# Mutations in a minibinder against an NlpC/P60 domain-containing protein

The target is an NlpC/P60 domain-containing protein from the Patescibacteria group.

Target sequence: MIKNSQGSPMFRRLYVLENNQKRDILKNGELSCAYYVSSILKIFDLISQPHATVRSALGDMLKNGWRPTKNLKPGSILVWQEKKFSSGIIHKHLGFYLDQKKAISNDYKKGAPAIHHFTYGQTKTGRPKRKIVQILTHPIIK

Starting minibinder sequence: MKKKKLSPEQELSKFFYELGEELAKEYGYKKSFDAAMGVFEIQYLKRLRELLEKGMDEKEAVEKLKKEGREKARELFKELFKIFKEAKKQ

Co-folded model of the target and the binder:
Amino acid sequence: MIKNSQGSPMFRRLYVLENNQKRDILKNGELSCAYYVSSILKIFDLISQPHATVRSALGDMLKNGWRPTKNLKPGSILVWQEKKFSSGIIHKHLGFYLDQKKAISNDYKKGAPAIHHFTYGQTKTGRPKRKIVQILTHPIIK
Amino acid sequence: MKKKKLSPEQELSKFFYELGEELAKEYGYKKSFDAAMGVFEIQYLKRLRELLEKGMDEKEAVEKLKKEGREKARELFKELFKIFKEAKKQ
Repeated sequence: MIKNSQGSPMFRRLYVLENNQKRDILKNGELSCAYYVSSILKIFDLISQPHATVRSALGDMLKNGWRPTKNLKPGSILVWQEKKFSSGIIHKHLGFYLDQKKAISNDYKKGAPAIHHFTYGQTKTGRPKRKIVQILTHPIIK
Repeated sequence: MKKKKLSPEQELSKFFYELGEELAKEYGYKKSFDAAMGVFEIQYLKRLRELLEKGMDEKEAVEKLKKEGREKARELFKELFKIFKEAKKQ
């Protein structure tokens, strides 16, 4: 039996990413953001599993005690308004609120999850550049 | 005896897996961080391809991205663990 690192699930994932799944992920920006948020929540047992879509991640969160709120606290989940991607796909975006009007979410254009302003800045009239359309909290967040 | 040489992509992927193990140990968690590190891996592999397509030396590109990836991952997990580790203590 031959064992080598090229046959591991991780290395096979790399080959698929180079050929097809990289393109699929780039066309579906929601995949990266929802997967990031849900994978973090899974570390803390606040969700049942990681999810590739915003819809499935939100559904699982609601089943695990997350509830809509109007209040921002460190650890709240932010849902930003839909944005049309170059592929024509329209997706909402997920992230964590940190504090002081800052959030963390995946930014595949910058090549990593990043800390940024929670509305991506403001227009010259003071309006959010990207609207937060839903906030979720959990009973363990104080 | 002789190590099989990893491609730049394999080396970077291995790095993020190992970084996830390092962070789990550092924070005292016995759960896998591999899913979360997979997001970093995917994004940094894209950046690696872009750097190599622009003609950057393979070793230089990998080391640049390892350094950036470690710094970024540590920054982000520090903030998230501060929030959620305290919440889980009750």

All structures and changes in binding described here come from a computational model, and none has been measured.

Design 1. The mutation A35N replaces an alanine in helix 2 of the binder that rests against target Tyr35. The model suggests that A35N leaves affinity for the target higher than before. The asparagine keeps that packing, forms a hydrogen bond to the same tyrosine and reaches target Pro50. A somewhat longer, polar side chain probably satisfies a partner that a methyl group cannot. The mutation is carried forward, and this design becomes the incumbent.

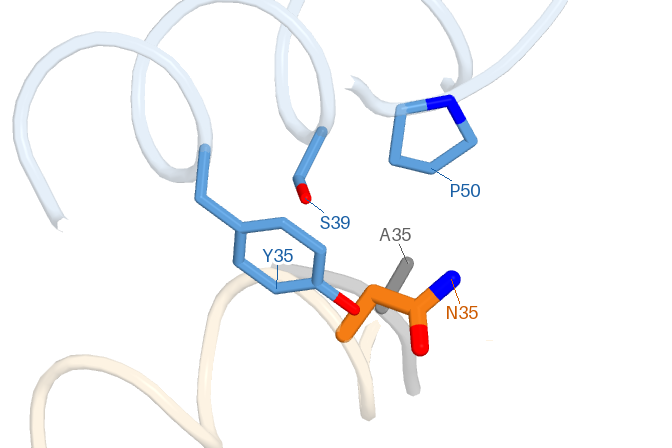
A35N is shown with target Tyr35, Ser39 and Pro50, the old side chain in gray, the new one in orange and the target residues in blue. In every panel, a dashed line is a polar contact in that particular model; the text follows the consensus of the predictions, so the two can differ.

Design 2. N35F puts phenylalanine in place of binder Asn35, which hydrogen-bonds to target Tyr35 and touches Pro50. The binder with N35F is a weaker predicted hit than the incumbent. The ring meets both target residues but cannot form the hydrogen bond. The binder also shifts, and its Asp34 loses a salt bridge to target Arg12. Nonpolar bulk appears to be a poor substitute for the amide, and Asn35 stays.

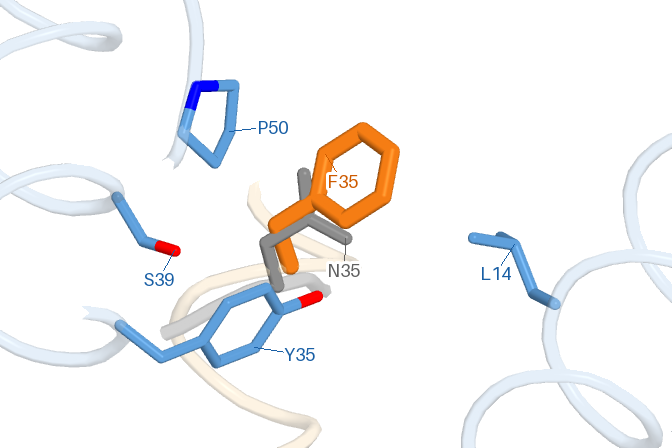
N35F is shown with target Leu14, Tyr35, Ser39 and Pro50.

Design 3. F81T changes binder Phe81, a helix 3 residue lying against target Phe44. Carrying F81T, the binder forms an interaction with the target that is predicted to be far weaker than the incumbent's. Threonine only grazes the target ring, the binder changes position, and its salt bridge to target Arg12 disappears. A short, polar side chain probably cannot cover the aromatic surface that phenylalanine does.

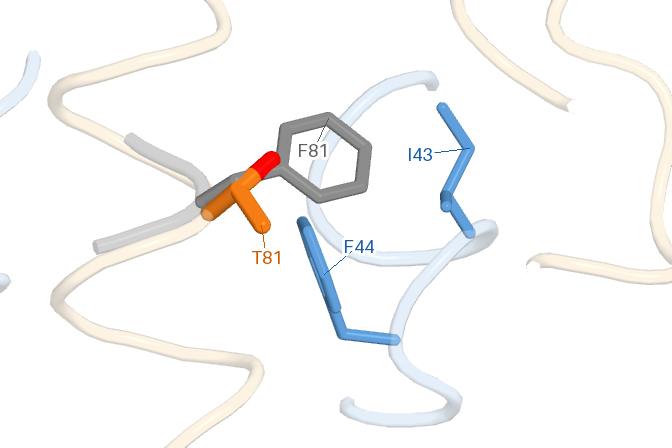
F81T is shown beside target Ile43 and Phe44.

Design 4. Binder Val39, in helix 2, sits among target Tyr35, Tyr36 and Pro113. Consider V39L, which worsens modelled binding by a large margin. Leucine keeps both tyrosines and reaches target Ser32 and Asn106, but leaves Pro113. The binder settles differently: its Asn35 stops packing against target Tyr35, although new hydrogen bonds involving backbone atoms form with that tyrosine and with target Gly111. The longer side chain may push helix 2 out of a close fit.

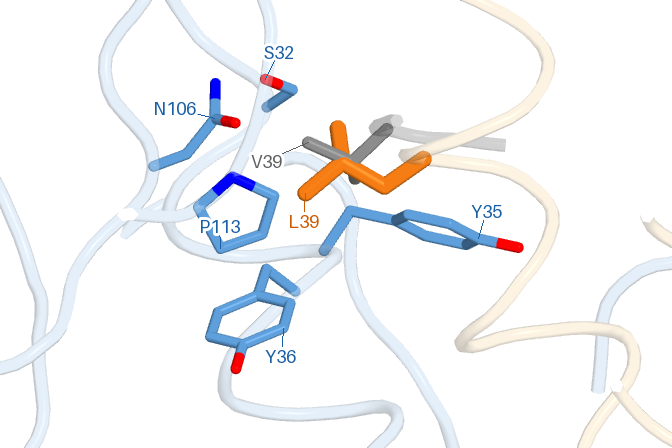
V39L is shown among target Ser32, Tyr35, Tyr36, Asn106 and Pro113.

Design 5. F77I alters binder Phe77, which extends from helix 3 to target Ile40. The computed binding outcome for F77I, with the incumbent as the point of comparison, is a large loss. Isoleucine finds no lasting contact with the target. Packing also lapses between binder Tyr29 and target Phe44, and between binder Asn35 and target Tyr35. Hydrophobic character alone seems insufficient here without the reach of the ring.

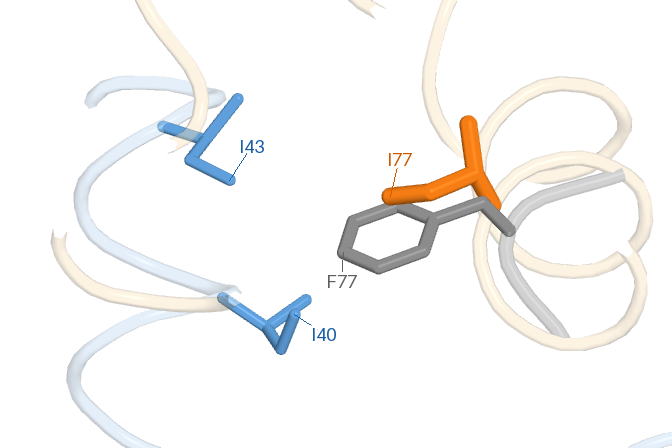
F77I is shown beside target Ile40 and Ile43.

Design 6. S13T adds a methyl group to binder Ser13, a helix 1 residue with no consistent target contact in the incumbent. Introducing S13T is expected to leave binding about where it is. Threonine touches target Arg13, and binder Ile42 gains a contact with target Arg23. These contacts with flexible side chains may be too peripheral to matter, and the mutation is not kept.

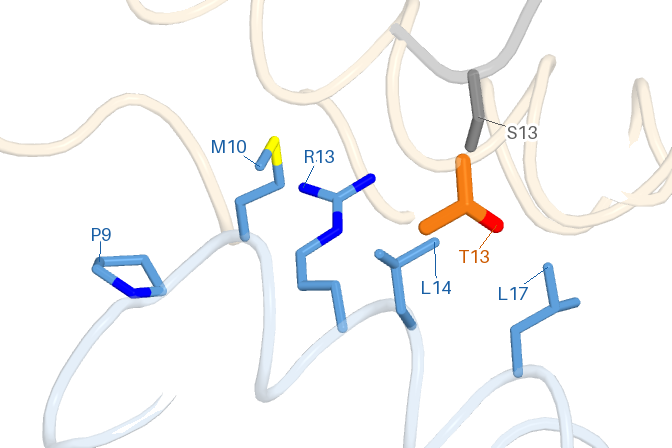
S13T is shown with target Pro9, Met10, Arg13, Leu14 and Leu17.

Design 7. E79D shortens binder Glu79, which leans on target Leu98 from helix 3. The model suggests that E79D leaves affinity lower than before. Aspartate hardly reaches that leucine. Binder Leu80 trades target Ile40 for Leu98, while binder Ile83 loses its own contact with Leu98. Since the charge is unchanged, the likely cause is the missing methylene group and the packing it supports.

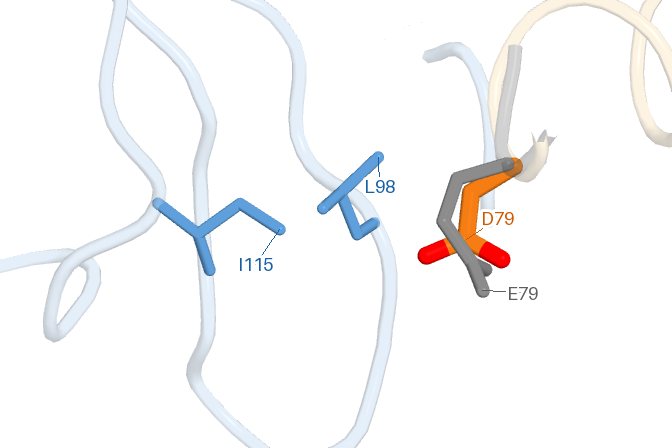
E79D is shown beside target Leu98 and Ile115.

Design 8. S13G removes the side chain of binder Ser13, which has no stable partner on the target. The binder with S13G is predicted to be a hit comparable to the incumbent. Glycine brushes target Ser8. Elsewhere, binder Val39 and Gln43 gain packing against target Asn106, and binder Glu41 against target Met10. With both threonine and glycine tolerated, this position appears to contribute little, and serine is retained.

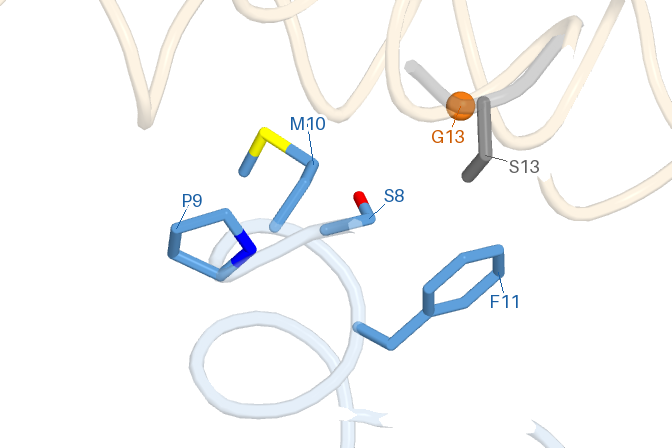
S13G is shown with target Ser8, Pro9, Met10 and Phe11.

Design 9. N35W substitutes tryptophan for binder Asn35, the hydrogen-bond partner of target Tyr35 and a neighbour of target Pro50. Carrying N35W, the binder forms a weaker modelled interaction than the incumbent does. The indole lies against the tyrosine, but the hydrogen bond and the proline contact are gone, as is the salt bridge to target Arg12. Together with N35F, this suggests that the site suits a compact polar group better than a large ring.

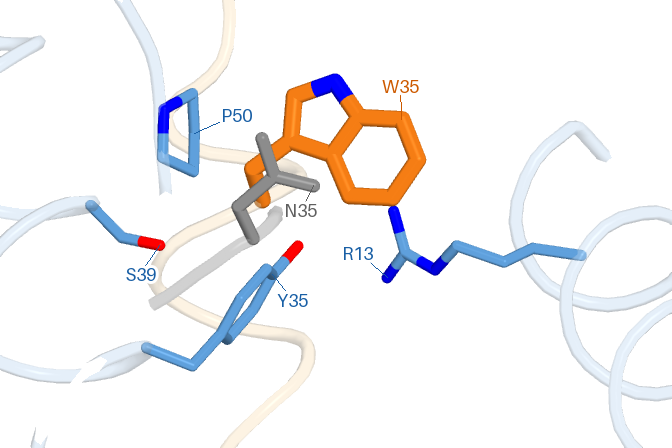
N35W is shown with target Arg13, Tyr35, Ser39 and Pro50.

Design 10. Binder Tyr17, in helix 1, contacts target Pro9. Consider Y17F, which tends to leave predicted binding alone. Without its hydroxyl, the ring meets target Met10 instead. Binder Ile42 loses target Leu26, and binder Asp34 loses its salt bridge to target Arg12. That bridge thus seems dispensable, and its loss is unlikely to explain the earlier declines by itself. The incumbent stands.

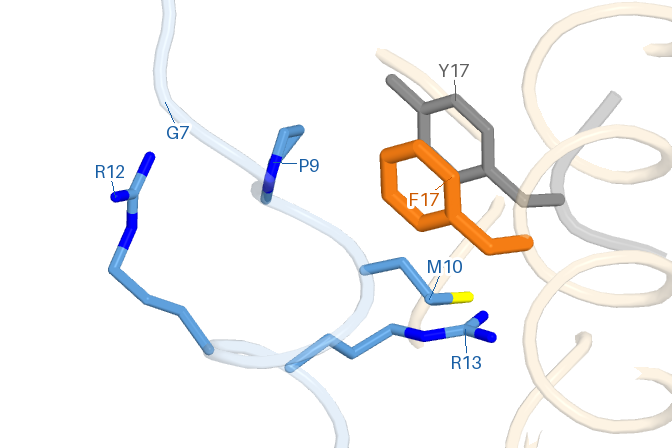
Y17F is shown with target Gly7, Pro9, Met10, Arg12 and Arg13.

Design 11. F40M exchanges binder Phe40, a helix 2 residue resting on target Pro113, for methionine. Measured against the incumbent only in the model, the binding outcome for F40M is a loss. Methionine still touches the proline, but neighbouring binder Val39 no longer does. Aromatic rings generally pack well against proline, and a flexible chain may hold this part of the interface less firmly.

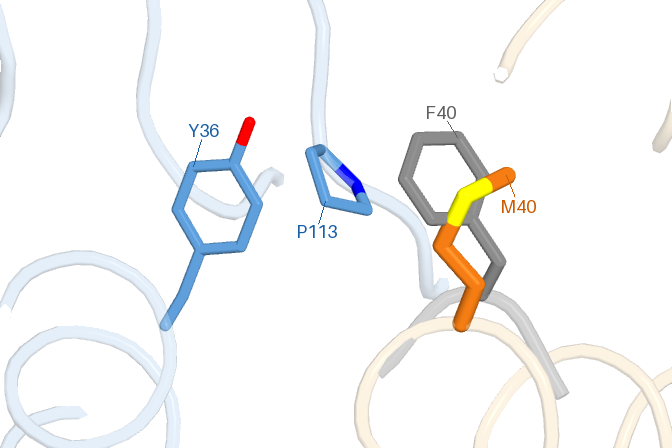
F40M is shown beside target Tyr36 and Pro113.

Design 12. I83S replaces binder Ile83, which fits against target Pro74, Gly75 and Leu98 from helix 3. Introducing I83S is predicted to lower binding sharply. Serine makes only glancing contact with target Pro74, Gly75 and Ile140. The binder moves, bringing its Arg47 to target Gly111 but giving up contacts with target Pro9, Arg12 and Ala114. The isoleucine probably serves as a hydrophobic anchor that helps position the whole binder.

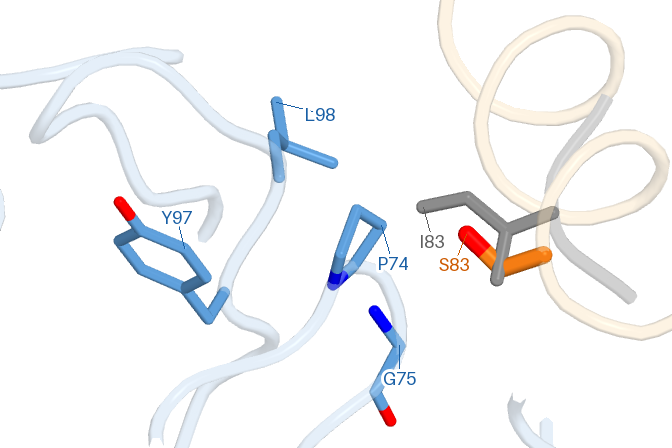
I83S is shown with target Pro74, Gly75, Tyr97 and Leu98.

Design 13. F33I changes binder Phe33, a loop residue ahead of helix 2 that covers target Ile43. According to the model, F33I leaves affinity lower than before. The new side chain scarcely meets Ile43, and nearby binder Asn35 loses both its hydrogen bond and its packing with target Tyr35. New contacts with target Leu41 and Gly111 evidently do not compensate. The ring may brace the loop and so keep the asparagine in place.

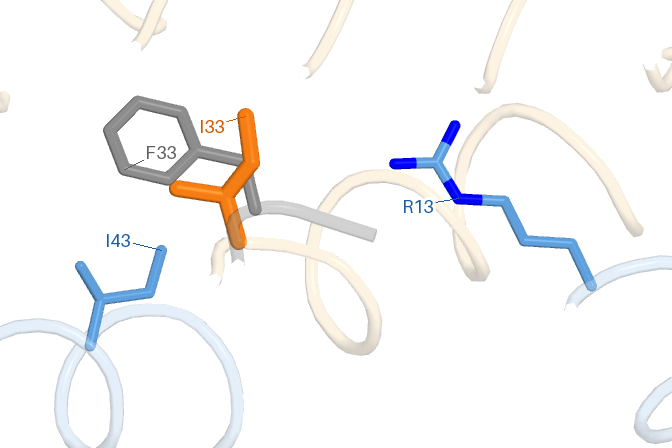
F33I is shown beside target Arg13 and Ile43.

Design 14. L80I moves the side-chain branch of binder Leu80, a helix 3 residue nestled among target Ile40, Phe96 and Ile104. Carrying L80I, the binder forms an interaction whose computed strength roughly matches the incumbent's. Isoleucine keeps those partners and adds target Phe44, while binder Lys88 loses its hydrogen bond to the Phe44 backbone. This hydrophobic patch appears to accept either shape, and leucine stays.

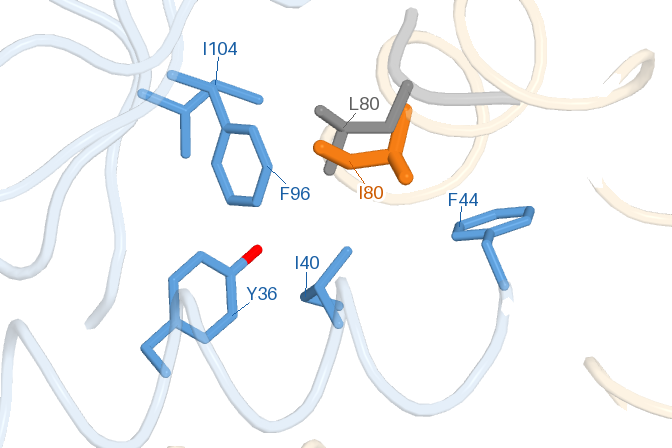
L80I is shown among target Tyr36, Ile40, Phe44, Phe96 and Ile104.

Design 15. L80F places a ring at binder position 80, where leucine contacts target Ile40, Phe96 and Ile104. This mutation tends to leave modelled binding unchanged. Phenylalanine retains those contacts and extends to target Tyr36 and Phe44. Other binder residues gain packing with target Ile43, Asn106 and Tyr108, but binder Ile83 loses target Leu98, and the bridge to target Arg12 breaks. The site seems roomy, with gains and losses perhaps cancelling. The mutation is not adopted.

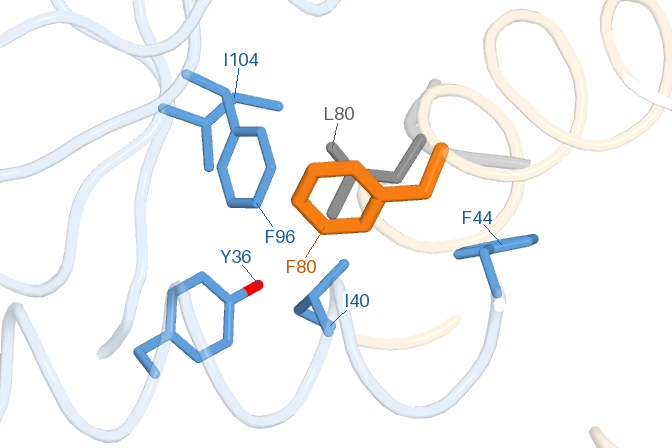
L80F is shown among target Tyr36, Ile40, Phe44, Phe96 and Ile104.

Design 16. E75Y puts tyrosine in place of binder Glu75, which lies along target Ile115 from helix 3. Relative to the incumbent, the predicted binding outcome for E75Y is a loss. Tyrosine touches the same isoleucine and gains no other partner, while binder Leu76 parts from target Ala114 and binder Glu79 from target Leu98. The bulkier side chain may disturb the packing of its neighbours along the helix.

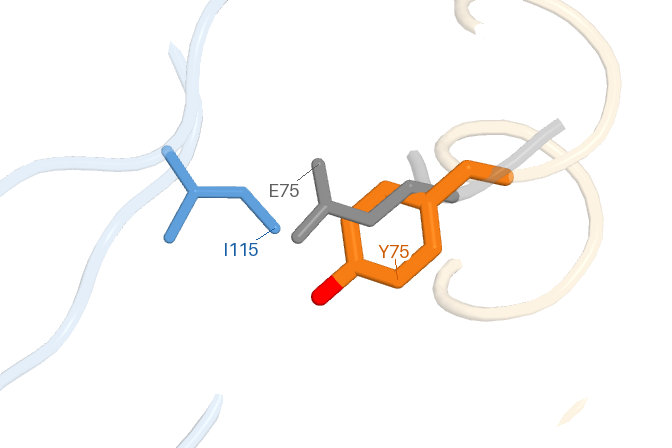
E75Y is shown beside target Ile115.

Design 17. F40Y adds a hydroxyl to binder Phe40, whose ring lies on target Pro113. Introducing F40Y is expected to raise binding to the target. Tyrosine keeps the proline contact and both packs against and hydrogen-bonds to target Tyr36. Binder Val39 gains target Ser32 and Asn106, and binder Phe84 exchanges target Ile141 for Leu41. Binder Lys31 loses its salt bridge to target Asp45, and binder Glu79 its contact with target Leu98. Adding a polar link while preserving the ring probably outweighs these losses. This design becomes the incumbent.

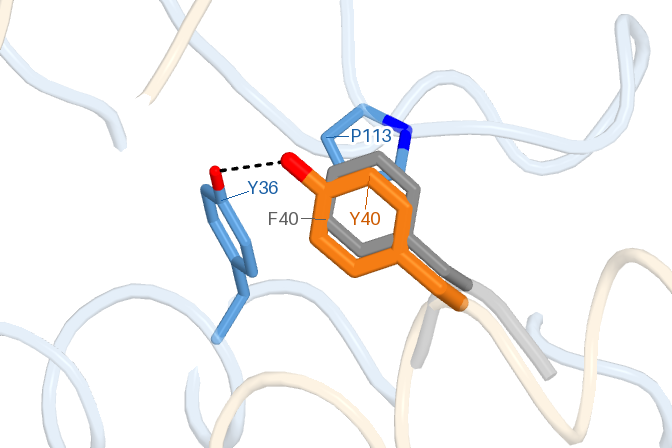
F40Y is shown beside target Tyr36 and Pro113.

The best design overall is A35N/F40Y. Its predicted binding is far better than that of the starting design, and its interface is modelled with confidence.

Final sequence: MKKKKLSPEQELSKFFYELGEELAKEYGYKKSFDNAMGVYEIQYLKRLRELLEKGMDEKEAVEKLKKEGREKARELFKELFKIFKEAKKQ

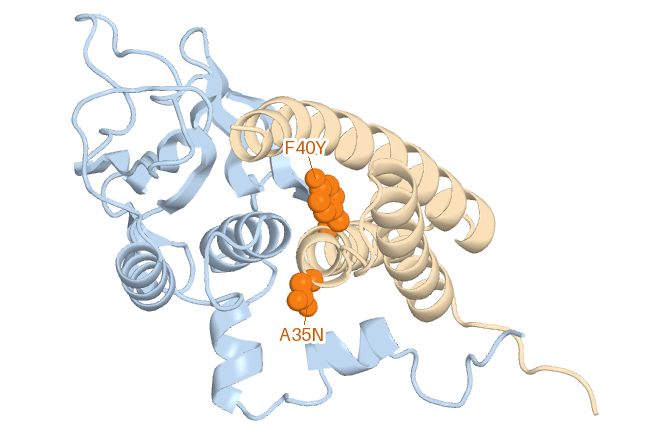
The whole final complex is shown with the target in pale blue, the binder in pale orange and the side chains changed by A35N/F40Y as orange spheres.

Against this target, the predictions favor broad hydrophobic packing from binder helix 3, combined with hydrogen bonds from helix 2 to target Tyr35 and Tyr36. Binder position 35 does best with a compact polar side chain, asparagine, and position 40 with a ring that can also hydrogen-bond, tyrosine. Both preserve the packing of the residue they replace. Between them, binder position 39 favors valine over the longer leucine.

In helix 3, the predictions favor aromatic rings at binder positions 77 and 81, facing target Ile40 and Phe44, and a substantial hydrophobic side chain at 83, facing target Pro74 and Leu98. Binder Phe33 appears to play a similar part against target Ile43. Binder Gln43, Leu76 and Phe84 also engage the target broadly, but their preferences are untested. There is latitude at binder position 80, which accepts leucine, isoleucine or phenylalanine, and for small changes at positions 13 and 17.

The changes to avoid in the binder, on these predictions, are large rings at 35, extra length at 39, loss of the ring at 33, 40, 77 or 81, and a small polar residue at 83. Glutamate is likewise favored over tyrosine at 75 and over aspartate at 79.